# Shaping a minibinder against ApaG

The target is the Co2+/Mg2+ efflux protein ApaG from a Gammaproteobacteria bacterium.

Target sequence: MEASEFIKIDVTTSYIREQSDPVCGRYVFSYSIKIRNDGDERVRLLRRYWHIRDEIGKIQEVNGDGVVGQKPVILPKQTFEYTSAAIISTETGTMRGNYEMEYLSGEKFIAPVDPFLLAIPHVTH

Starting binder sequence: SLIDKVDLNDDESVAKALIELAKKNGFEGTDEKIKEVVKKLGPQQPEEKEEYKKATDPKEKRKLTQQVIDVYLNQLGDDMGAEFLLNISYLLNN

The two are predicted to dock like this:
Amino acid sequence: MEASEFIKIDVTTSYIREQSDPVCGRYVFSYSIKIRNDGDERVRLLRRYWHIRDEIGKIQEVNGDGVVGQKPVILPKQTFEYTSAAIISTETGTMRGNYEMEYLSGEKFIAPVDPFLLAIPHVTH
Amino acid sequence: SLIDKVDLNDDESVAKALIELAKKNGFEGTDEKIKEVVKKLGPQQPEEKEEYKKATDPKEKRKLTQQVIDVYLNQLGDDMGAEFLLNISYLLNN
Repeated sequence: MEASEFIKIDVTTSYIREQSDPVCGRYVFSYSIKIRNDGDERVRLLRRYWHIRDEIGKIQEVNGDGVVGQKPVILPKQTFEYTSAAIISTETGTMRGNYEMEYLSGEKFIAPVDPFLLAIPHVTH
Repeated sequence: SLIDKVDLNDDESVAKALIELAKKNGFEGTDEKIKEVVKKLGPQQPEEKEEYKKATDPKEKRKLTQQVIDVYLNQLGDDMGAEFLLNISYLLNN
């Protein structure tokens, strides 16, 4: 966990109207993630975990190797960016999770992703 | 549509349908990942599967099927990329 202080994660989300079907309770979002290595050693992203919660409390967890078919190496001061998508059953929800990372030595650590919002553009109150 | 043709209580049926849809649309090498995801996550959908068995309204059956398939798409899209999820999601709706 101490090594995670050097891994900076930024998330941007968007609602994908053309893929969604609100009448049937289907809301599709993209999320774009930038992972910056502010440390002095290269790291490799090995696995990811997502906790996806909709507004009525239904939870899905996603686990897997890599991201979008890749296990990227992120060099010191380098940023890796990828885009993925999630489907929830309500107009709003949250995602949170982490990445399991590995140094060249084989030592592993967790880089947490703070909770972020999935919401359609005009949802208030 | 594919959603109308699967039996939600037959995980192999659902996996086969997703595999065929993926192949028809140019996604190669997806069979084992789709089978793995459906096999792992299918048993975790007991409420939707039980409601599906009880339902007599085709609209309700369709909605339950879409909800379960969307659980699979959340895993598969993050495994294989947003393009897979978005293309398969579009085809399920059309």

Every structure and outcome here reflects a computational prediction of the interface, not a laboratory measurement.

## Helix 4 and its neighbours

Round 1 changes the binder from N to F at position 74 and L to V at position 86. N74 hydrogen-bonds to target Q60 and the backbone of target I87, while L86 rests against target I16 and Q19. The predicted effect is that binding gets much weaker. F74 reaches target I52, V62, A85 and A86 but loses the hydrogen bonds, and V86 leaves I16. Extra nonpolar contact seems a poor substitute for asparagine's bonds, though either mutation could contribute. The starting design remains the baseline, the best design so far, on which each round builds.

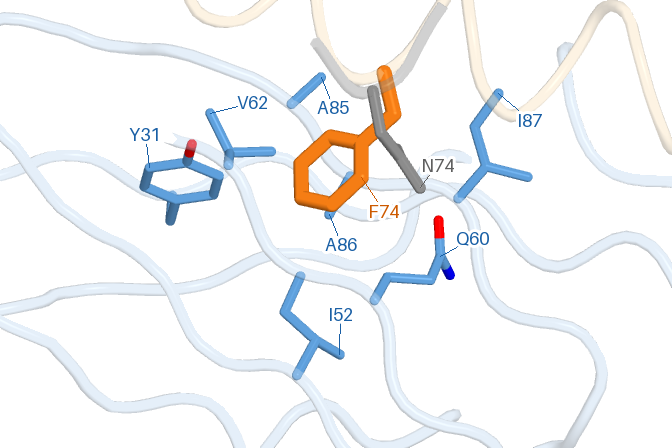
N to F at position 74 near target Q60 and I87, with the old side chain gray, the new one orange and target residues blue. The close-ups each come from a single predicted structure, whose polar contacts are dashed; the text follows the consensus of the predictions, so the two can differ.

Round 2 tries L to E at position 73 and N to G at position 74. Both original residues touch target I87, and N74 also bonds to target Q60. Predicted binding deteriorates sharply versus the baseline. No reliable bound arrangement emerges, so there are no contacts to interpret. Plausibly, a charge suits I87 poorly, while glycine removes the side-chain bonds and loosens the helix.

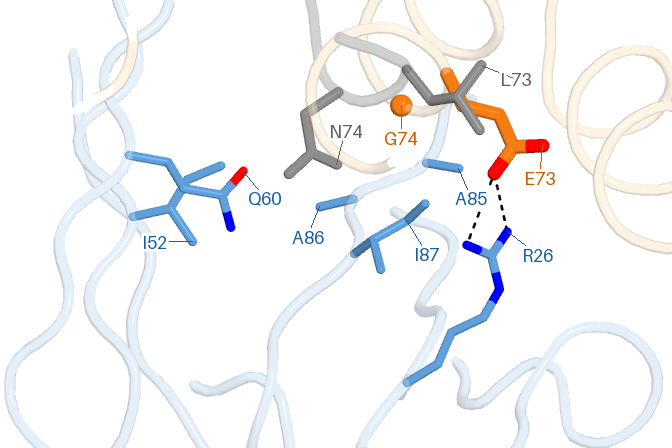
L to E at position 73 and N to G at position 74, near target Q60 and I87.

Round 3 combines T to V at position 65, M to L at position 80 and A to E at position 82. T65 has no consistent partner, M80 grazes target V68, and A82 sits on target T83 and S84. With these mutations, the binder is expected to hold the target about as firmly. E82 keeps alanine's partners, and neither V65 nor L80 makes lasting contact. Position 82 appears to have spare room.

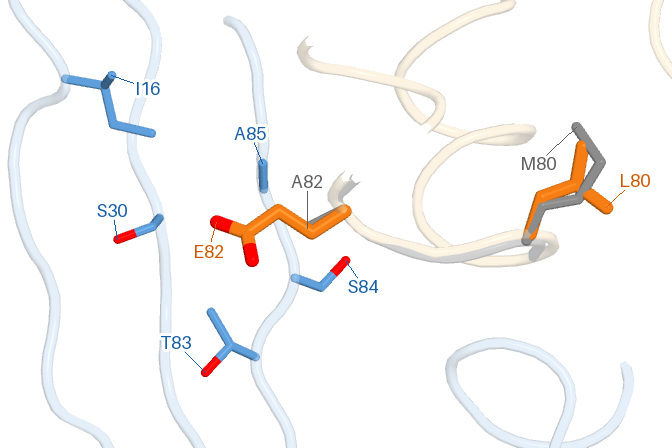
A to E at position 82 and M to L at position 80, with target T83 and S84.

Round 4 makes D to E at position 78 and A to I at position 82. D78 forms a salt bridge with target R48 and hydrogen-bonds to target Y31, W50 and S84; A82 lies against target T83 and S84. Binding is predicted to get neither stronger nor weaker. E78 preserves that network, probably because it retains the carboxylate, and I82 extends to target A85. Neither mutation is kept.

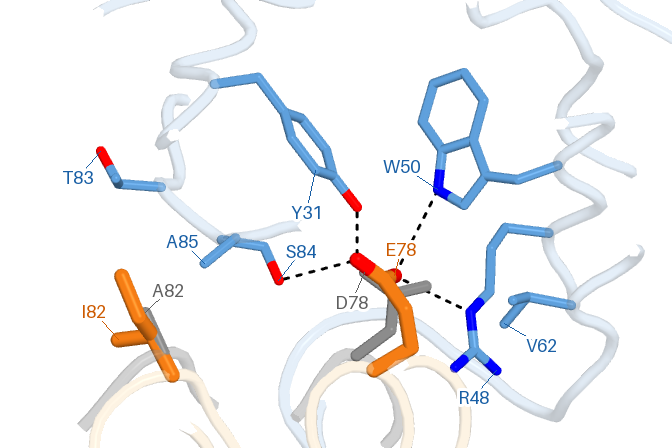
D to E at position 78 and A to I at position 82, among target Y31, R48, W50 and S84.

## Helix 5 and the outlying contacts

Round 5 introduces E to D at position 48 and L to S at position 86. E48 pairs with target K58, and L86 covers target I16 and Q19. Modelled binding falls below the baseline. D48 keeps the salt bridge, whereas S86 hydrogen-bonds to Q19 but gives up leucine's packing. That lost nonpolar cover is the likelier cause.

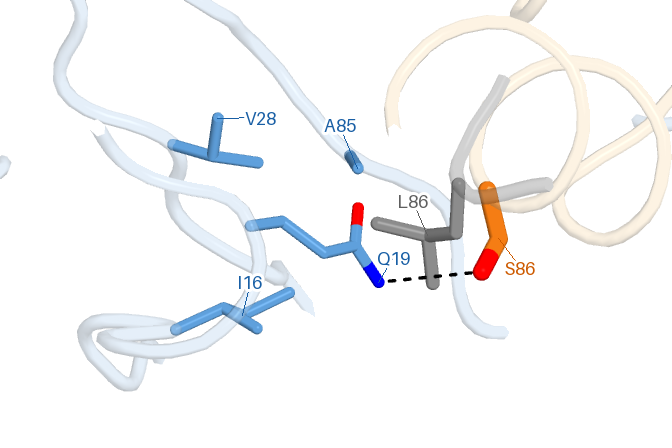
L to S at position 86, beside target I16 and Q19.

Round 6 brings A to L at position 17, E to D at position 32 and S to V at position 89. Of the old residues, only S89 steadily engages the target, through a hydrogen bond to R26. With these changes, the binder is predicted to hold on more firmly. V89 nestles against target Q19 and R26, while L17 and D32 remain outside the interface. Valine may suit the carbon-rich stems of those polar side chains, although its effect is not isolated. All three mutations enter the baseline.

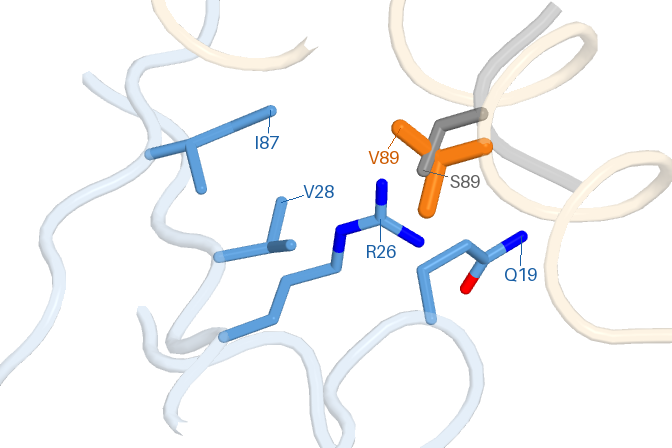
S to V at position 89, beside target Q19 and R26.

## The faces of helices 3 and 4

Round 7 tests E to K at position 48 and L to A at position 73. E48 bridges to target K58, and L73 leans on target I87. The predicted effect is weaker binding. K48 has no lasting partner and A73 hardly reaches I87. Reduced hydrophobic packing is a plausible cause, but this round alone cannot separate it from the lost salt bridge.

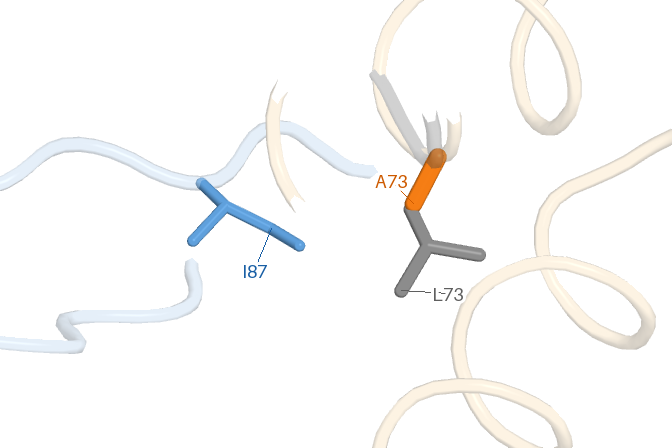
L to A at position 73, opposite target I87.

Round 8 pairs D to E at position 78 with V to I at position 89. In this baseline, D78 bonds to target Y31 and R48 and touches target V62; V89 meets target Q19 and R26. Computed binding holds roughly steady. E78 adds hydrogen bonds to target W50 and S84, and I89 also reaches target I87. Both mutations conserve the existing chemistry, which may matter more than added contacts. The baseline stays.

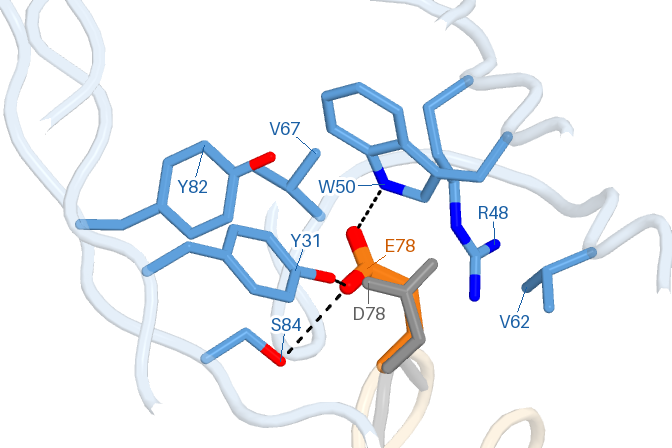
D to E at position 78, among target Y31, R48, W50 and S84.

Round 9 makes K to E at position 16 and E to K at position 48. K16 has no regular target contact, while E48 pairs with target K58. With both charges reversed, the binder is expected to grip about as firmly. Neither new residue engages the target, and neither is kept. The salt bridge thus looks dispensable, which points to position 73 as the trouble in round 7.

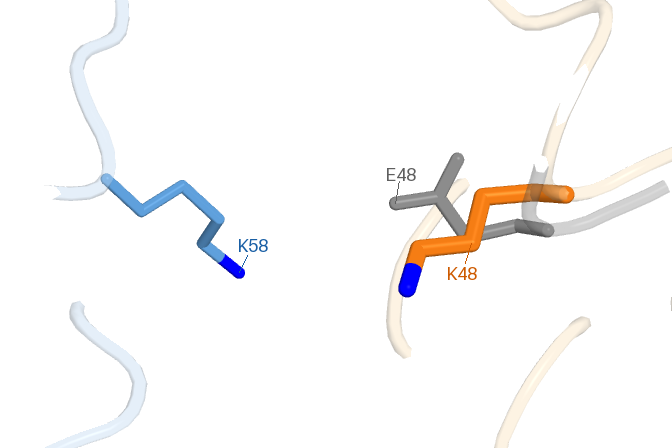
E to K at position 48, with target K58.

Round 10 tries L to D at position 73 and Y to F at position 90. L73 presses on target I87, and Y90 only brushes target Q19. Modelled binding becomes far weaker. D73 merely skims target R26 and I87, while F90 brushes Q19 as before. Placing a short, charged residue against hydrophobic I87 is the probable problem.

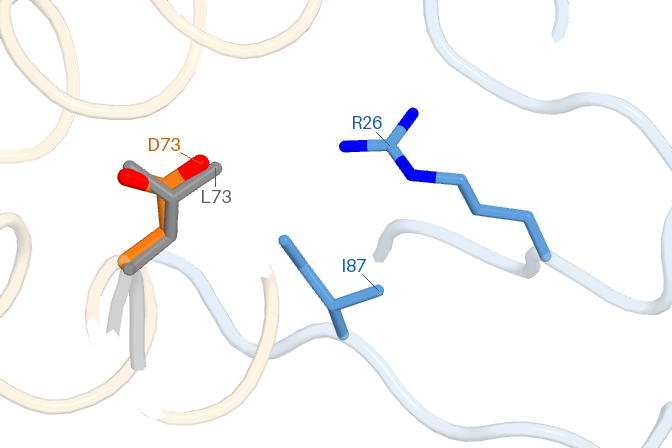
L to D at position 73, near target R26 and I87.

Round 11 combines D to G at position 70 with N to I at position 74. D70 forms a salt bridge with target R26 and touches target I87; N74 bonds to target Q60 and the I87 backbone. Predicted binding drops far below the baseline. G70 loses the bridge, and I74 packs against target Q60, A86 and I87 without hydrogen bonding. Either polar loss could account for the decline.

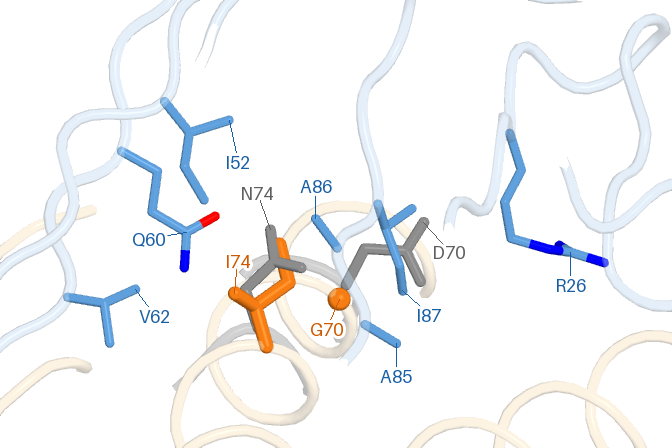
D to G at position 70 and N to I at position 74, near target R26, Q60 and I87.

## Along the target strand from T83 to I87

Round 12 introduces Q to I at position 66, G to D at position 77 and A to T at position 82. Q66 bonds to the target's C24 backbone and touches its R26, G77 grazes target S84, and A82 meets target T83 and S84. With this set, the modelled binder holds much less firmly. I66 trades its bond for packing, T82 gains bonds to T83 and S84, and D77 makes only glancing contact. Binder D79 also loses its backbone bond to target G69. Aspartate may disturb the already acidic D78 and D79 stretch, but the contacts identify no single cause.

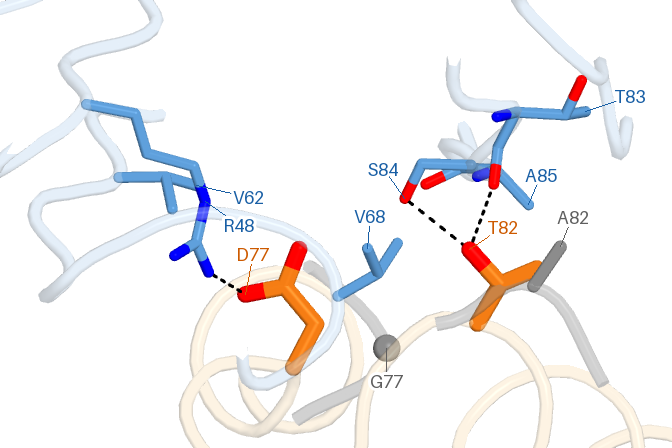
G to D at position 77 and A to T at position 82, near target R48, T83 and S84.

Round 13 makes A to E at position 82, L to A at position 85 and V to L at position 89. A82 touches target T83 and S84, L85 covers target A85 and I87, and V89 meets target Q19 and R26. The computed result is weaker binding. The new alanine loses steady contact, although E82 adds a bond to target S30 and L89 lies against target R26, V28 and I87. Since E82 is tolerated in round 3, shortening position 85 is the leading suspect.

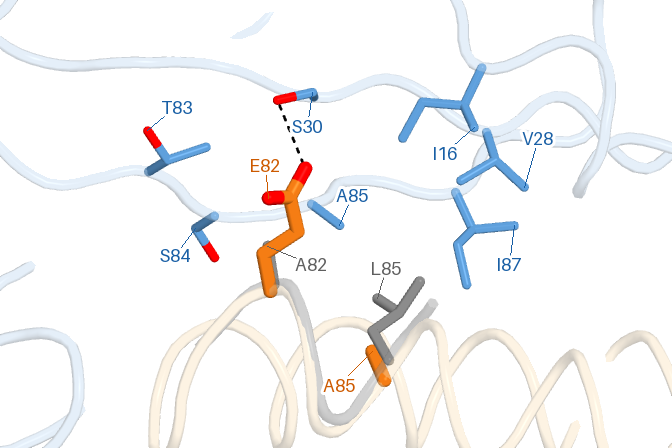
A to E at position 82 and L to A at position 85, near target S30, A85 and I87.

Round 14 pairs N to I at position 74 with V to I at position 89. N74 bonds to target Q60 and I87, and V89 rests on target Q19 and R26. Computed binding deteriorates steeply versus the baseline. I74 touches the same partners without hydrogen bonds, binder L73 loses its packing on I87, and I89 broadens its contacts. Because I89 is tolerated in round 8, losing asparagine probably does the damage.

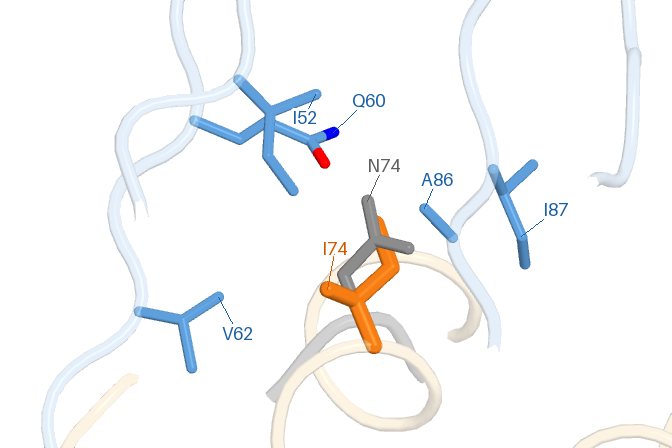
N to I at position 74, near target Q60 and I87.

Round 15 tests D to P at position 70, N to G at position 74 and A to M at position 82. D70 pairs with target R26, N74 bonds to target Q60 and I87, and A82 touches target T83 and S84. With these mutations, the binder is predicted to hold far less firmly. Its placement is too uncertain to read contacts from. Proline and glycine may destabilize helix 4 while removing its polar anchors.

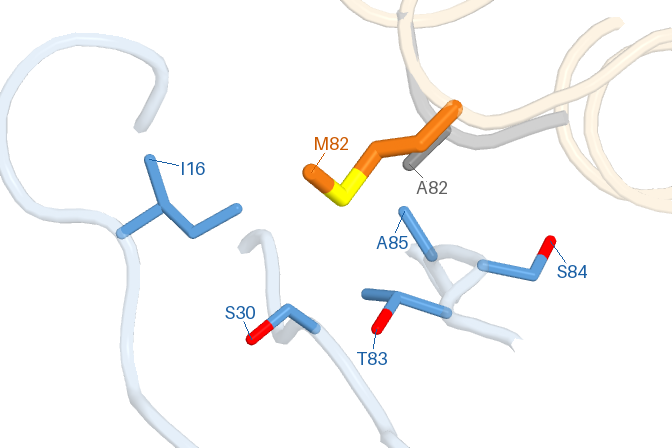
A to M at position 82, with target T83 and S84.

Round 16 brings L to F at position 73, D to Y at position 78 and L to M at position 86. L73 contacts target I87, D78 bonds to target Y31 and R48, and L86 covers target I16 and Q19. The expected effect is much weaker binding. The prediction settles on no dependable complex. A bulky, uncharged tyrosine may fit the carboxylate's site badly, though the other mutations could share the blame.

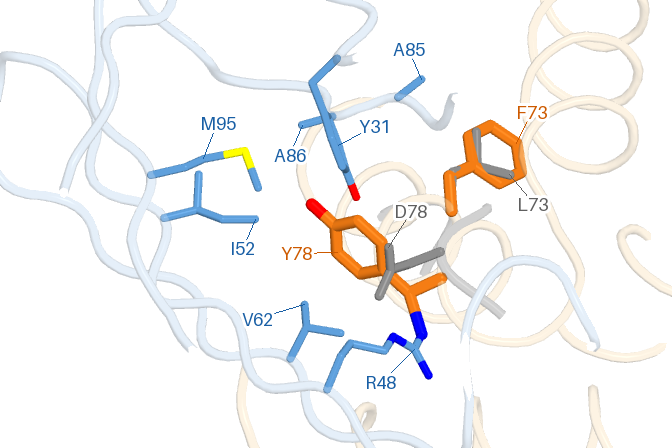
D to Y at position 78 and L to F at position 73, with target Y31, R48 and V62.

Round 17 makes I to L at position 3 and L to V at position 85. I3 sits in a loop with no steady partner, and L85 touches target A85 and I87. Predicted binding improves over the baseline. L3 stays out of contact, and V85 keeps target A85. Nearby, binder N74 gains packing against target I52, and binder Q75 and D78 gain hydrogen bonds to target R48 and Y82, respectively, while some other contacts fade. A smaller hydrophobic residue may let the helices settle differently, though a contribution from L3 cannot be excluded. Both mutations are carried forward.

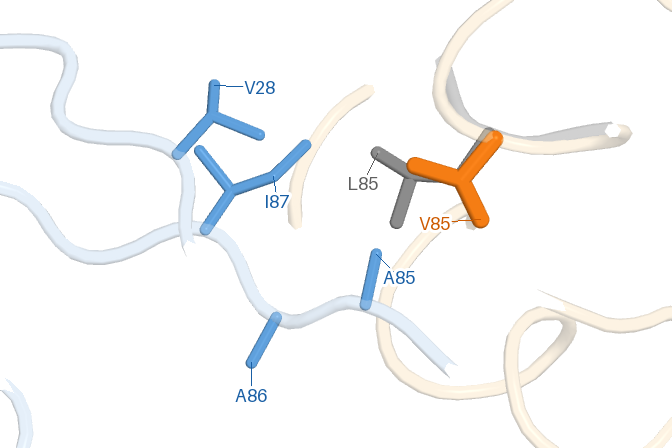
L to V at position 85, near target A85 and I87.

Round 18 combines G to A at position 77 with Y to L at position 90. The G77 backbone now hydrogen-bonds to target S84, and Y90 grazes target Q19. With this pair, the binder is expected to hold the target more firmly. A77 retains the backbone bond, and L90 packs against Q19. Alanine may steady the helix and leucine may fit more snugly, but their contributions are not separated. Both are kept.

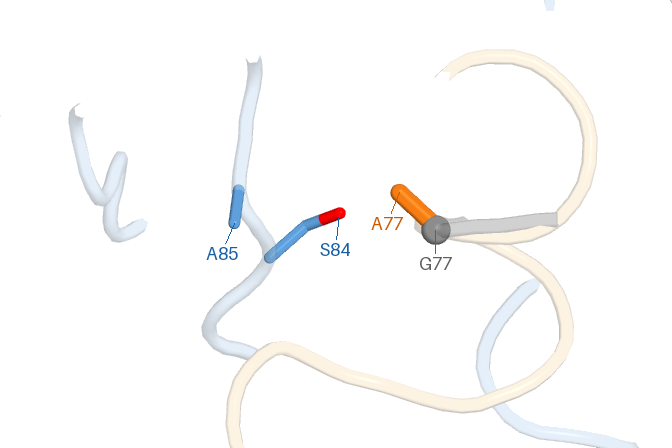
G to A at position 77, beside target S84 and A85.

## The whole interface

The design from round 18 is the best overall, with a confidently modelled interface and far better predicted binding than the start. It carries the mutations from rounds 6, 17 and 18.

Final binder sequence: SLLDKVDLNDDESVAKLLIELAKKNGFEGTDDKIKEVVKKLGPQQPEEKEEYKKATDPKEKRKLTQQVIDVYLNQLADDMGAEFVLNIVLLLNN

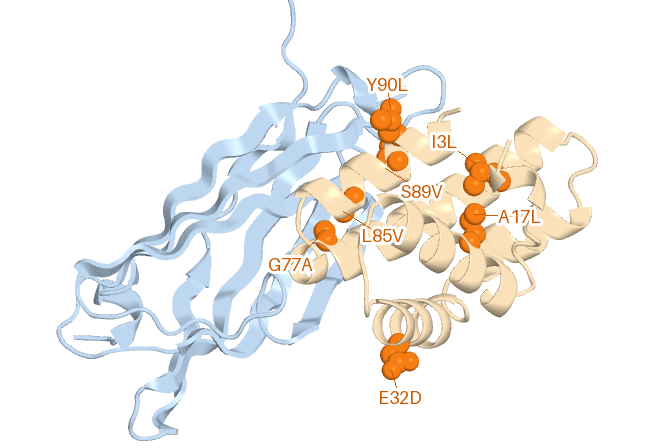
The final complex, with the target pale blue, the binder pale orange and side chains that differ from the start as orange spheres.

On binder helix 4, the predictions favor specific polar anchors: asparagine at 74 for target Q60 and the I87 backbone, and aspartate or glutamate at 78 for the site around target Y31, R48, W50 and S84. Leucine at 73 covers target I87. Binder D70 and D79 pair with target R26 and R48, although D70 is only mutated alongside N74 and D79 is untested.

On helix 5, they favor moderately sized hydrophobic residues: valine at 85 against target A85 and I87, and leucine at 86, valine at 89 and leucine at 90 around target I16, Q19 and R26. Alanine suits position 77 on the preceding helix, position 82 accepts varied side chains, and the salt bridge from position 48 appears optional.

With the caution that these mutations come in groups, the predictions argue against replacing N74, placing an acid at 73 or 77, shrinking 73 or 85 to alanine, putting serine at 86 or tyrosine at 78, and introducing glycine or proline at the polar anchors of helix 4.